# Designing a minibinder against a phosphotransferase

The target is a phosphotransferase, or possibly one domain of it. The site considered here combines a strand, a neighboring helix and nearby loops.

Target sequence: MSIETDLASLIPHAGRMCLLDAVLAWDATTLHARSSSHALPDHPLRTAAGLHAVHLAEYGAQAMAVHGALRDRAQGITGVKPGRLVSLRDVLLAVEFVDPLAGSVDVHAECLYADDVGAQYAFRVEQGGRLLASGRAAVIHPSQPTAG

Starting 64-residue binder: LRKLDIFFSDIDSDEPKSYEEVASKFIENNEDELKGLSPDEVRSIIQLVLVALSYHFSLYITRR

Folding the sequences together gives this model.
């Protein structure tokens, strides 16, 4: 499995909002991504108090979007499939703020269900082997997306 | 340790939205989940909601 580092081409997020650095491994139902973006002083989601751990759910959402794009590409489907996050459930935040000095974060996504209209994933985010956040995300895929 | 459920369904419009409009609707729909959180924590969650909506709509976020 090749390391995938051009994640901006797989999802609609751009610039500093493309939060993941690389996909280290993936298969039909799972993805493991890594990022150091949480350490950036100009992180778009950072406040004066720091980067709140709730934003690790966005890392999870991007990991599920990347997984869907890689799965589609392997099946010969092209283009970016837009999605709408409709819920986050069972979100557990084990820290209040992400420590910028404790190394990269590892984001794991597992597809629990997917079809043409939507998907549900479990995610977890770890740093140095310590769980920082976990939860389940549900997304819908509009049947006729309109790019601006 | 913080445990949350967050629902976005009542704020998924195609129209551009201000932070204030999204914040008001989100707070109304999630009052129990936001209870006991600091103003900075609530602001961070609302920011997450605005980012999540932009994935679907090219929605601009007025505070971003």
């Amino acid at each position: 499995m090749s390391i995938e580092t051009d994640l901006a081409s797989l999802i609609p997020h751009a610039g500093r909002m493309c939060l993941l650095d690389a996909v280290l491994a993936w298969d039909a139902t799972t993805l493991h991504a890594r990022s150091s973006s949480h350490a950036l002083p100009d992180h778009p989601l950072r406040t004066a108090a720091g980067l709140h751990a709730v934003h690790l759910a966005e890392y999870g959402a991007q990991a599920m979007a990347v997984h869907g794009a890689l799965r589609d590409r392997a099946q010969g489907i092209t283009g970016v499939k837009p999605g709408r996050l409709v819920s986050l459930r069972d979100v557990l935040l084990a820290v209040e703020f992400v420590d910028p000095l404790a190394g990269s974060v590892d984001v794991h996504a597992e597809c629990l269900y997917a079809d043409d209209v939507g998907a549900q994933y479990a995610f977890r985010v770890e740093q140095g082997g310590r769980l920082l956040a976990s939860g389940r995300a549900a997304v819908i895929h509009p049947s006729q997306p309109t790019a601006g | 340790l913080r445990k949350l459920d967050i629902f976005f369904s009542d704020i998924d419009s195609d129209e551009p939205k201000s932070y204030e409009e999204v914040a008001s609707k989100f707070i109304e729909n999630n009052e129990d989940e936001l209870k006991g959180l600091s103003p900075d924590e609530v602001r961070s969650i609302i920011q997450l909601v605005l980012v999540a909506l932009s994935y679907h709509f090219s929605l601009y976020i007025t505070r971003r």

All structures and binding outcomes here came from prediction, and none was measured. The starting binder had no reliable docked position and served as the first working design, the one each candidate was compared with. Substitutions are always in the binder, and target residues are marked as such.

## Lys3 to Asp, Phe7 to Met, Gln47 to Leu

This candidate was predicted to bind more weakly. It changed the binder's first strand and second helix, but neither version docked reliably, so contacts could not explain the loss.

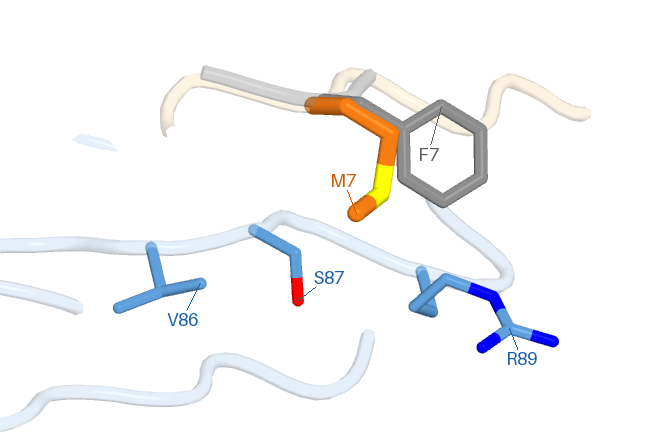
Phe7 to Met near target Val86, Ser87 and Arg89, with the old side chain gray, the new one orange and target residues blue. Dashes in these pictures mark polar contacts in a single prediction; the text goes by what most predictions agree on, which may be fewer bonds.

## Leu4 to Phe, Phe8 to Leu, Phe57 to Asn

Computed binding went up, and all three substitutions were kept. A defined pose appeared, with strand residue Phe4 against target Val54, Val91 and Leu93, and loop residue Leu8 against target Leu85 and Val86. Both made backbone hydrogen bonds to the target, as in sheet pairing. In another loop, Asn57 hydrogen-bonded to the backbone of target Leu85. Nonpolar packing and backbone pairing probably reinforced each other.

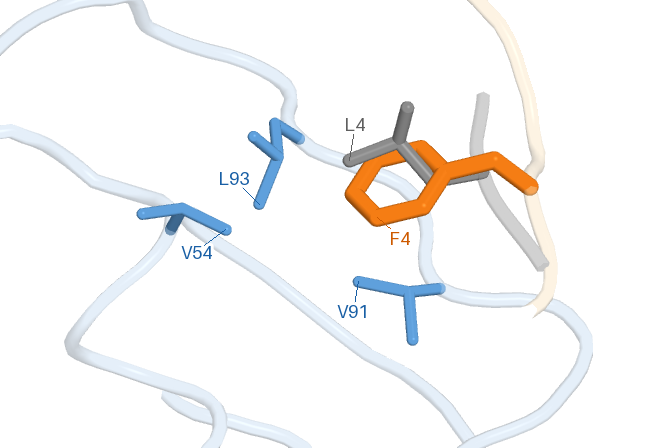
Leu4 to Phe beside target Val54, Val91 and Leu93.

## Leu1 to Met, Lys3 to Arg, Gln47 to Leu

These substitutions were predicted to weaken binding. Met1 preserved the old contacts, while Arg3 traded target Val91 and Leu92 for Asp90. On the helix, Leu47 could not make glutamine's hydrogen bond to target His55, a plausible cost.

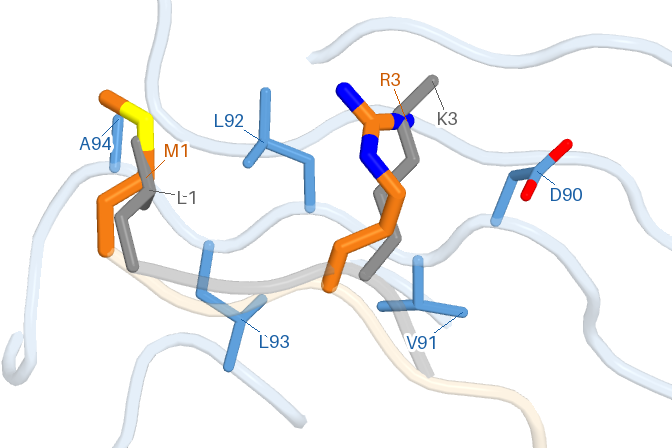
Leu1 to Met and Lys3 to Arg along target Asp90 through Ala94.

## Asp5 to Arg, Asp12 to Met, Ser44 to Tyr

Computed binding fell sharply, and the pose became unreliable. Asp5 had lain against target Arg89, and Asp12 had formed a salt bridge with target Arg84. Removing both acids probably suited these arginines poorly, though bulky Tyr44 might also have crowded target His52.

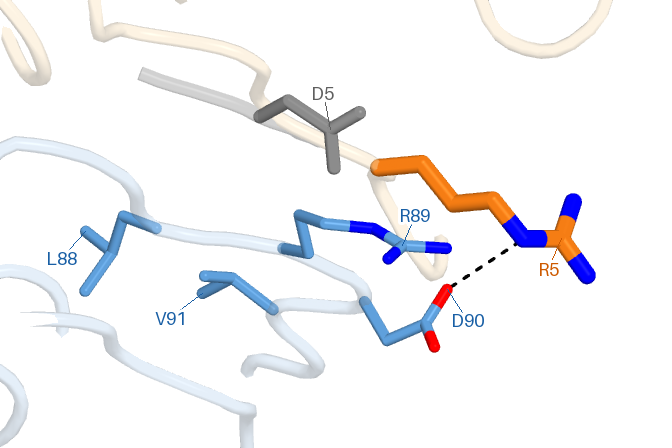
Asp5 to Arg near target Leu88, Arg89, Asp90 and Val91.

## Ser44 to Glu, Ala52 to Leu, Tyr55 to Asn

The candidate was predicted to bind more tightly and became the working design. All three positions lay on the second helix. Glu44 added a hydrogen bond to target His55, and Leu52 settled against target Leu85, which alanine had hardly reached. Asn55 gave up contact with target Met17 but hydrogen-bonded to target Glu58. Nearby, Leu48 gained contact with target Val54 and His55, suggesting a better-seated helix.

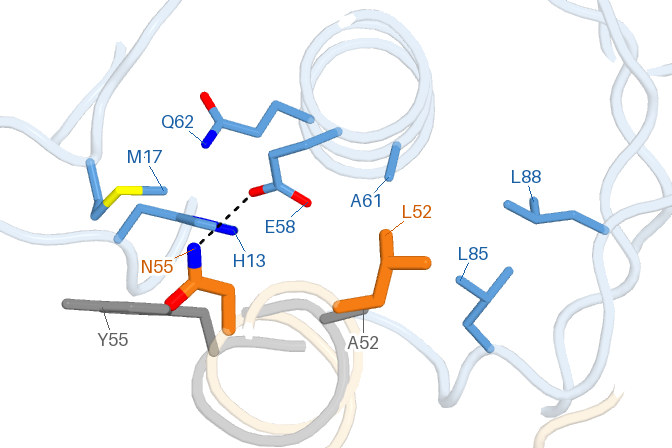
Tyr55 to Asn and Ala52 to Leu near target His13, Met17, Glu58 and Leu85.

## Arg2 to Val, Phe4 to Met, Asn57 to Tyr

Predicted binding was much weaker. Val2 lost the backbone pairing with target Leu93. Met4 kept its own pairing but no longer reached target Val54 or Leu93, and Tyr57 lost asparagine's hydrogen bonds. Both ends of the target strand seemed less securely held.

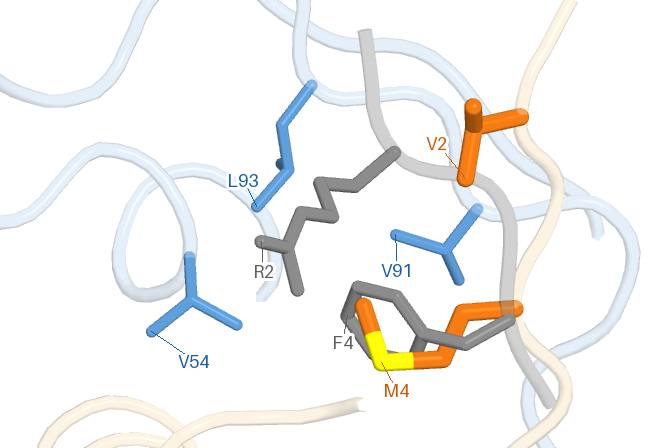
Phe4 to Met and Arg2 to Val beside target Val54, Val91 and Leu93.

## Lys3 to Arg, Phe7 to Glu, Asp14 to Ser

Computed binding went down. Arg3 only grazed the target, Glu7 lost the ring's contact with target Arg89, and neutral Ser14 gave up a salt bridge to target Arg84. New contacts elsewhere apparently did not compensate.

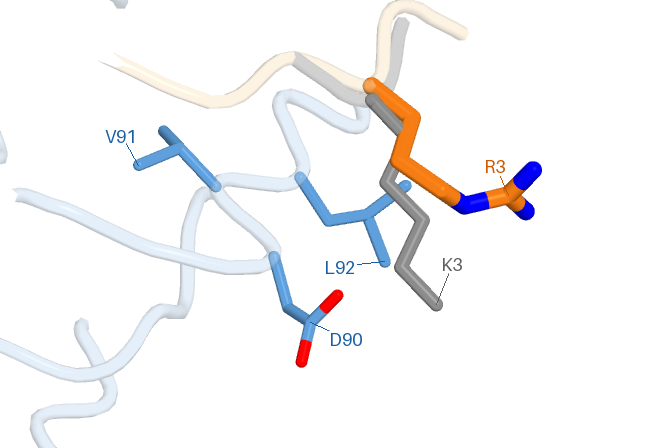
Lys3 to Arg near target Asp90, Val91 and Leu92.

## Leu1 to Gln, Arg2 to Lys, Glu44 to Gln

This set was predicted to strengthen binding and was carried forward. The contacts offered little explanation: Gln1 lost target Ala94, Lys2 lost the pairing with target Leu93, and Gln44 lost the hydrogen bond to target His55. Small gains came elsewhere, with Lys3 reaching target Val91 and Phe7 reaching target Ser87.

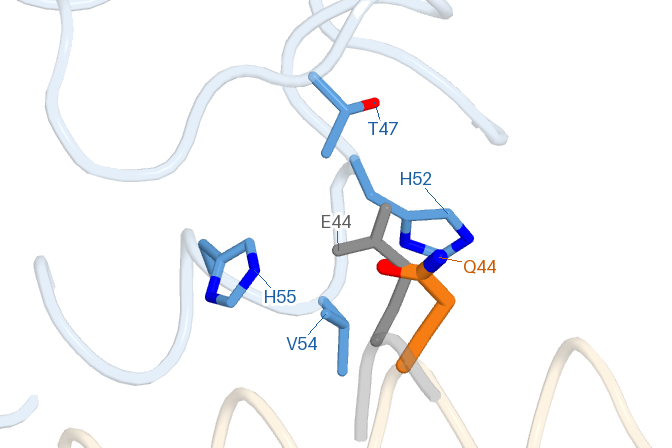
Glu44 to Gln near target Thr47, His52, Val54 and His55.

## Phe7 to Glu, Gln44 to Glu, Val51 to Thr

The candidate was predicted to bind far more weakly. That was despite a salt bridge from Glu7 to target Arg89 and a restored hydrogen bond from Glu44 to target His55. Thr51 still touched target Glu58. Losing the Phe7 ring, along with Asn57's bond to target Leu85, may have outweighed the polar gains.

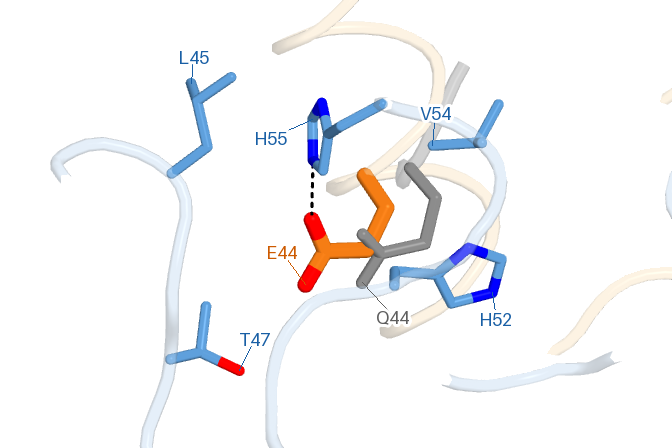
Gln44 to Glu near target His52, Val54 and His55.

## Phe4 to Tyr, Leu8 to Phe, Leu48 to Ile

Computed binding dropped steeply, and the pose shifted. Tyr4 lost its packing against target Val91 and Leu93, perhaps because a hydroxyl suited that greasy patch poorly. Phe8 touched more of the target strand, but Ile48 lost target His55, Ala57 and Glu58. Even similar side chains apparently altered the fit.

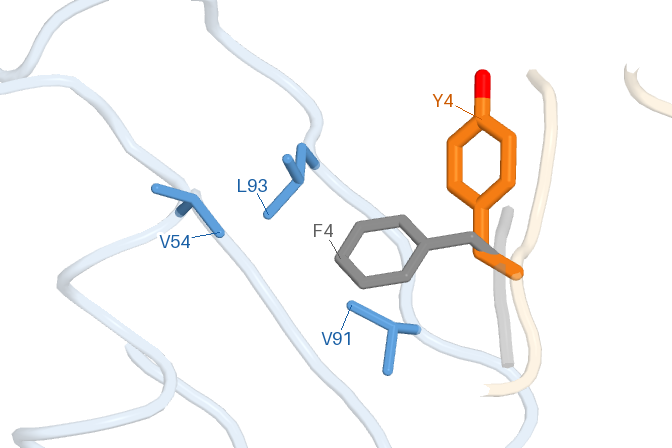
Phe4 to Tyr beside target Val54, Val91 and Leu93.

## Leu8 to Ile, Gln44 to Met, Asn55 to Pro

These changes were predicted to weaken binding. Ile8 preserved leucine's contacts and Met44 added target Val54. Pro55 lost the hydrogen bond to target Glu58 and, lacking a backbone NH, may have disturbed the helix. Asp12's salt bridge also disappeared.

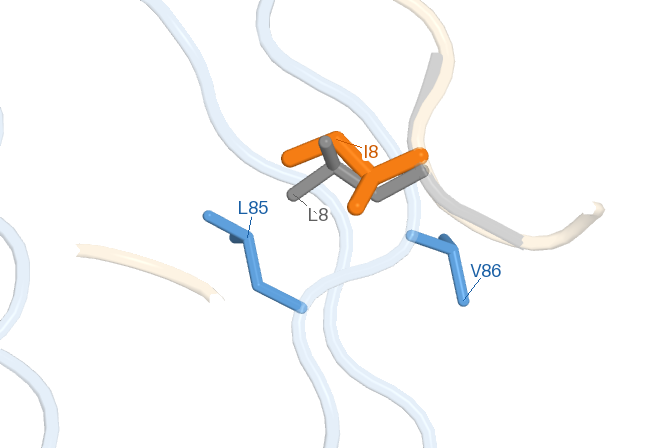
Leu8 to Ile against target Leu85 and Val86.

## Phe7 to Ile, Asn57 to Gly, Ser58 to Gly

Predicted binding weakened greatly. Ile7 merely brushed target Ser87 and Arg89, where the ring had rested. Gly57 bonded to target Arg84 through its backbone but lost asparagine's hold on target Leu85. Position 58 had no lasting contact either way, though adjacent glycines may have loosened the loop.

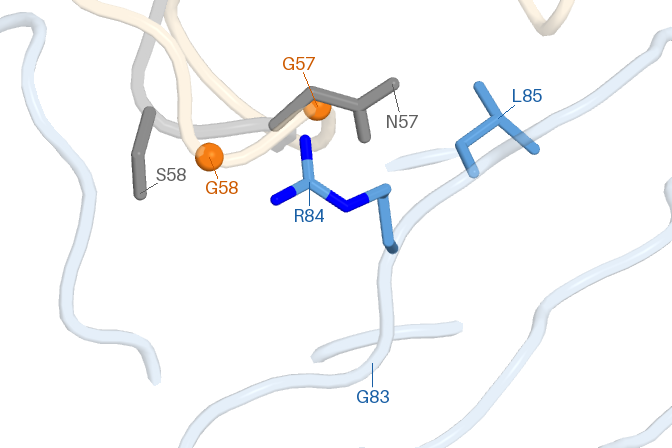
Asn57 to Gly and Ser58 to Gly near target Gly83, Arg84 and Leu85.

## Phe4 to Gln, Ile6 to Lys, Asp12 to Glu

Computed binding plunged, leaving no dependable pose. Phe4 and Ile6 had supplied nonpolar packing, the latter against target Leu88. Making both polar likely stripped the strand of its hydrophobic face. Glu12 retained its charge and seemed a less likely cause.

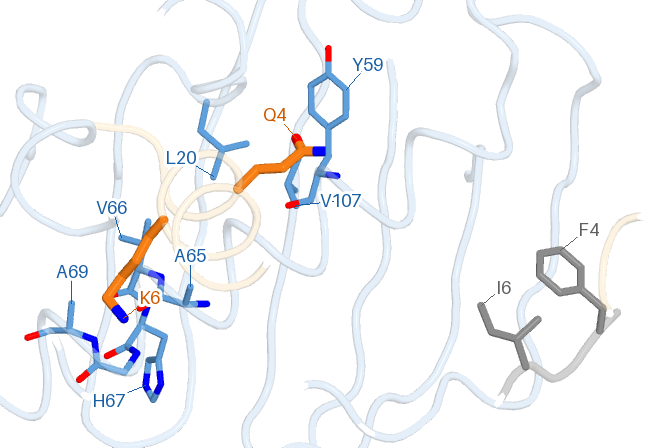
Phe4 to Gln and Ile6 to Lys laid onto the earlier design's pose, with target residues including Leu20, Tyr59 and Val66.

## Gln1 to Phe, Phe4 to Val, Phe7 to Asp

This candidate was predicted to bind much more weakly. Phe1 gained packing and backbone pairing with target Leu93. However, the shorter Val4 kept only its backbone bonds, and Asp7 lost target Arg89. A ring at the terminus apparently could not replace those within the strand.

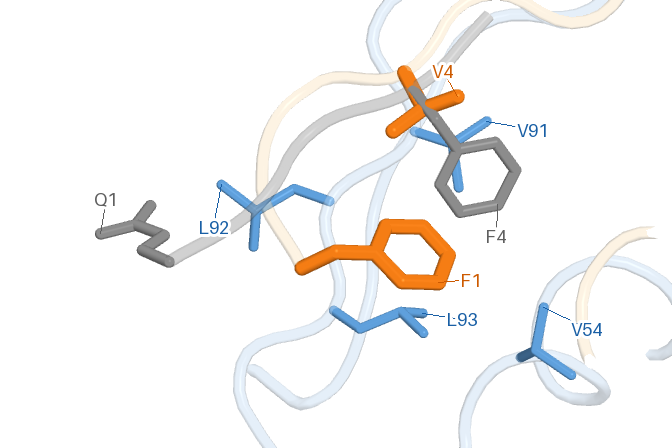
Phe4 to Val and Gln1 to Phe near target Val54, Val91, Leu92 and Leu93.

## Gln1 to Ser, Leu48 to Gln, Asn55 to Glu

Computed binding declined, and the binder moved. Ser1 scarcely reached target Leu92. Gln48 hydrogen-bonded to target His55 but lost leucine's contacts with target Val54, Ala57 and Glu58. Glu55 left target Glu58 for Met17 and Leu45, plausibly through charge repulsion.

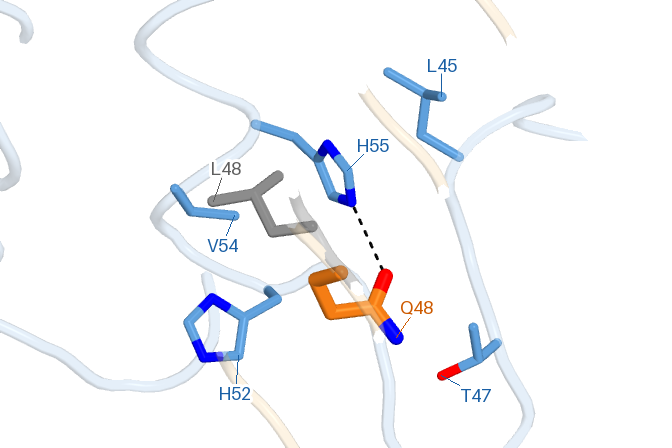
Leu48 to Gln near target His52, Val54 and His55, with the old binder laid onto the new pose.

## Phe4 to Arg, Ile45 to Gly, His56 to Tyr

The substitutions were predicted to weaken binding severely, and no reliable pose remained. Arg4 put charge where a ring had met nonpolar residues. Gly45 removed little contact but may have destabilized the helix. Tyr56 replaced a histidine that had hydrogen-bonded to target Glu58 and nestled against target Ala61 and Gln62.

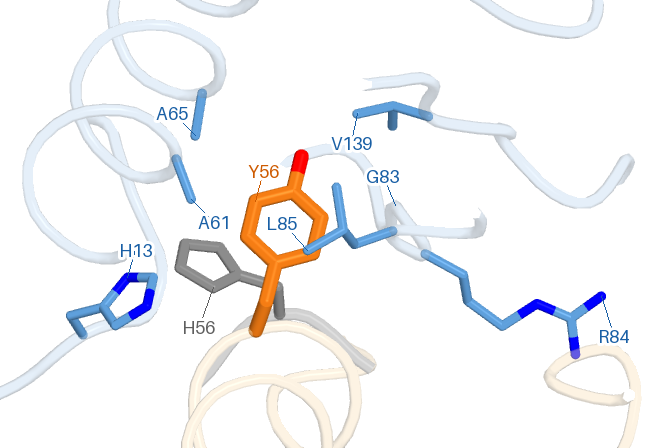
His56 to Tyr near target His13, Ala61, Ala65 and Leu85.

## Phe7 to Asp, Val51 to Arg, Asn57 to Leu

Computed binding went far down, with a shifted pose. Arg51 gained a salt bridge to target Glu58 and a hydrogen bond to target His55. Those apparently did not offset Asp7 losing target Ser87 and Arg89, and Leu57 losing the bond to target Leu85.

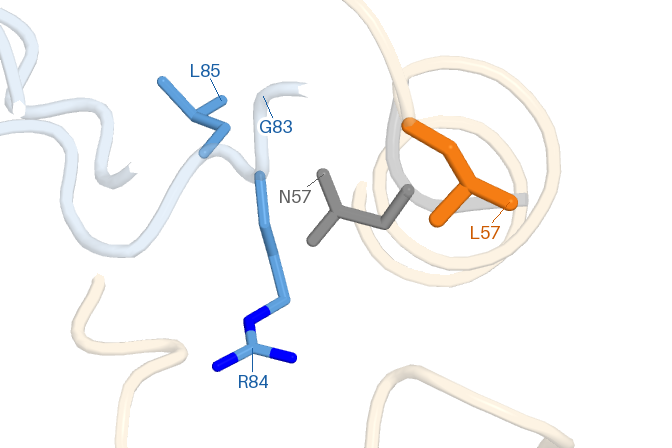
Asn57 to Leu near target Gly83, Arg84 and Leu85.

## Leu52 to Glu, His56 to Lys, Asn57 to Met

Much weaker binding was predicted. Glu52 placed a negative charge near target Glu58, probably unfavorably. Lys56 lay against target Arg84 instead of bonding to Glu58, and Met57 made no persistent contact.

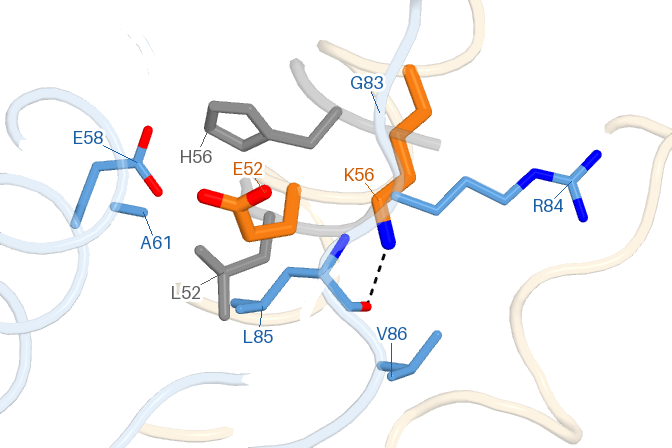
His56 to Lys and Leu52 to Glu near target Glu58, Arg84 and Leu85, with the old binder laid onto the new pose.

## What this target wants from a binder

The best design carried Gln1, Lys2, Phe4, Leu8, Gln44, Leu52, Asn55 and Asn57. It was predicted to bind far more tightly than the start, with a confidently modelled interface.

Final sequence: QKKFDIFLSDIDSDEPKSYEEVASKFIENNEDELKGLSPDEVRQIIQLVLVLLSNHNSLYITRR

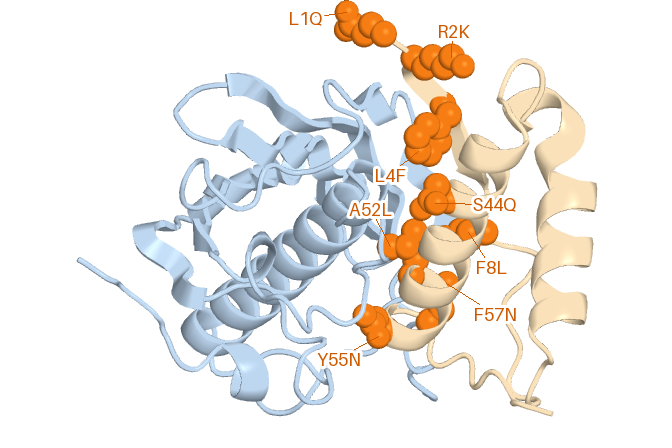
The final complex, with the target pale blue, the binder pale orange and side chains that differ from the start as orange spheres.

Substitutions always came in groups, so individual roles remain inferences. The predictions favor a binder strand paired with the target from Val86 to Val91. Along it, they favor Phe4 against target Val91 and Leu93, nonpolar Ile6 and Leu8 against target Leu88, Leu85 and Val86, and Phe7 over target Arg89. Acidic Asp5 and Asp12 complement target Arg89 and Arg84.

On the binder's helix, they favor leucines at 48 and 52 for packing, with Asn55 and His56 hydrogen-bonding to target Glu58. In the following loop, Asn57 offers a small amide to the backbone of target Leu85.

The predictions argue against replacing Phe4, Phe7 or Asn57, making the nonpolar face polar, or putting acids near target Glu58. New salt bridges did not rescue computed binding when packing was lost alongside them.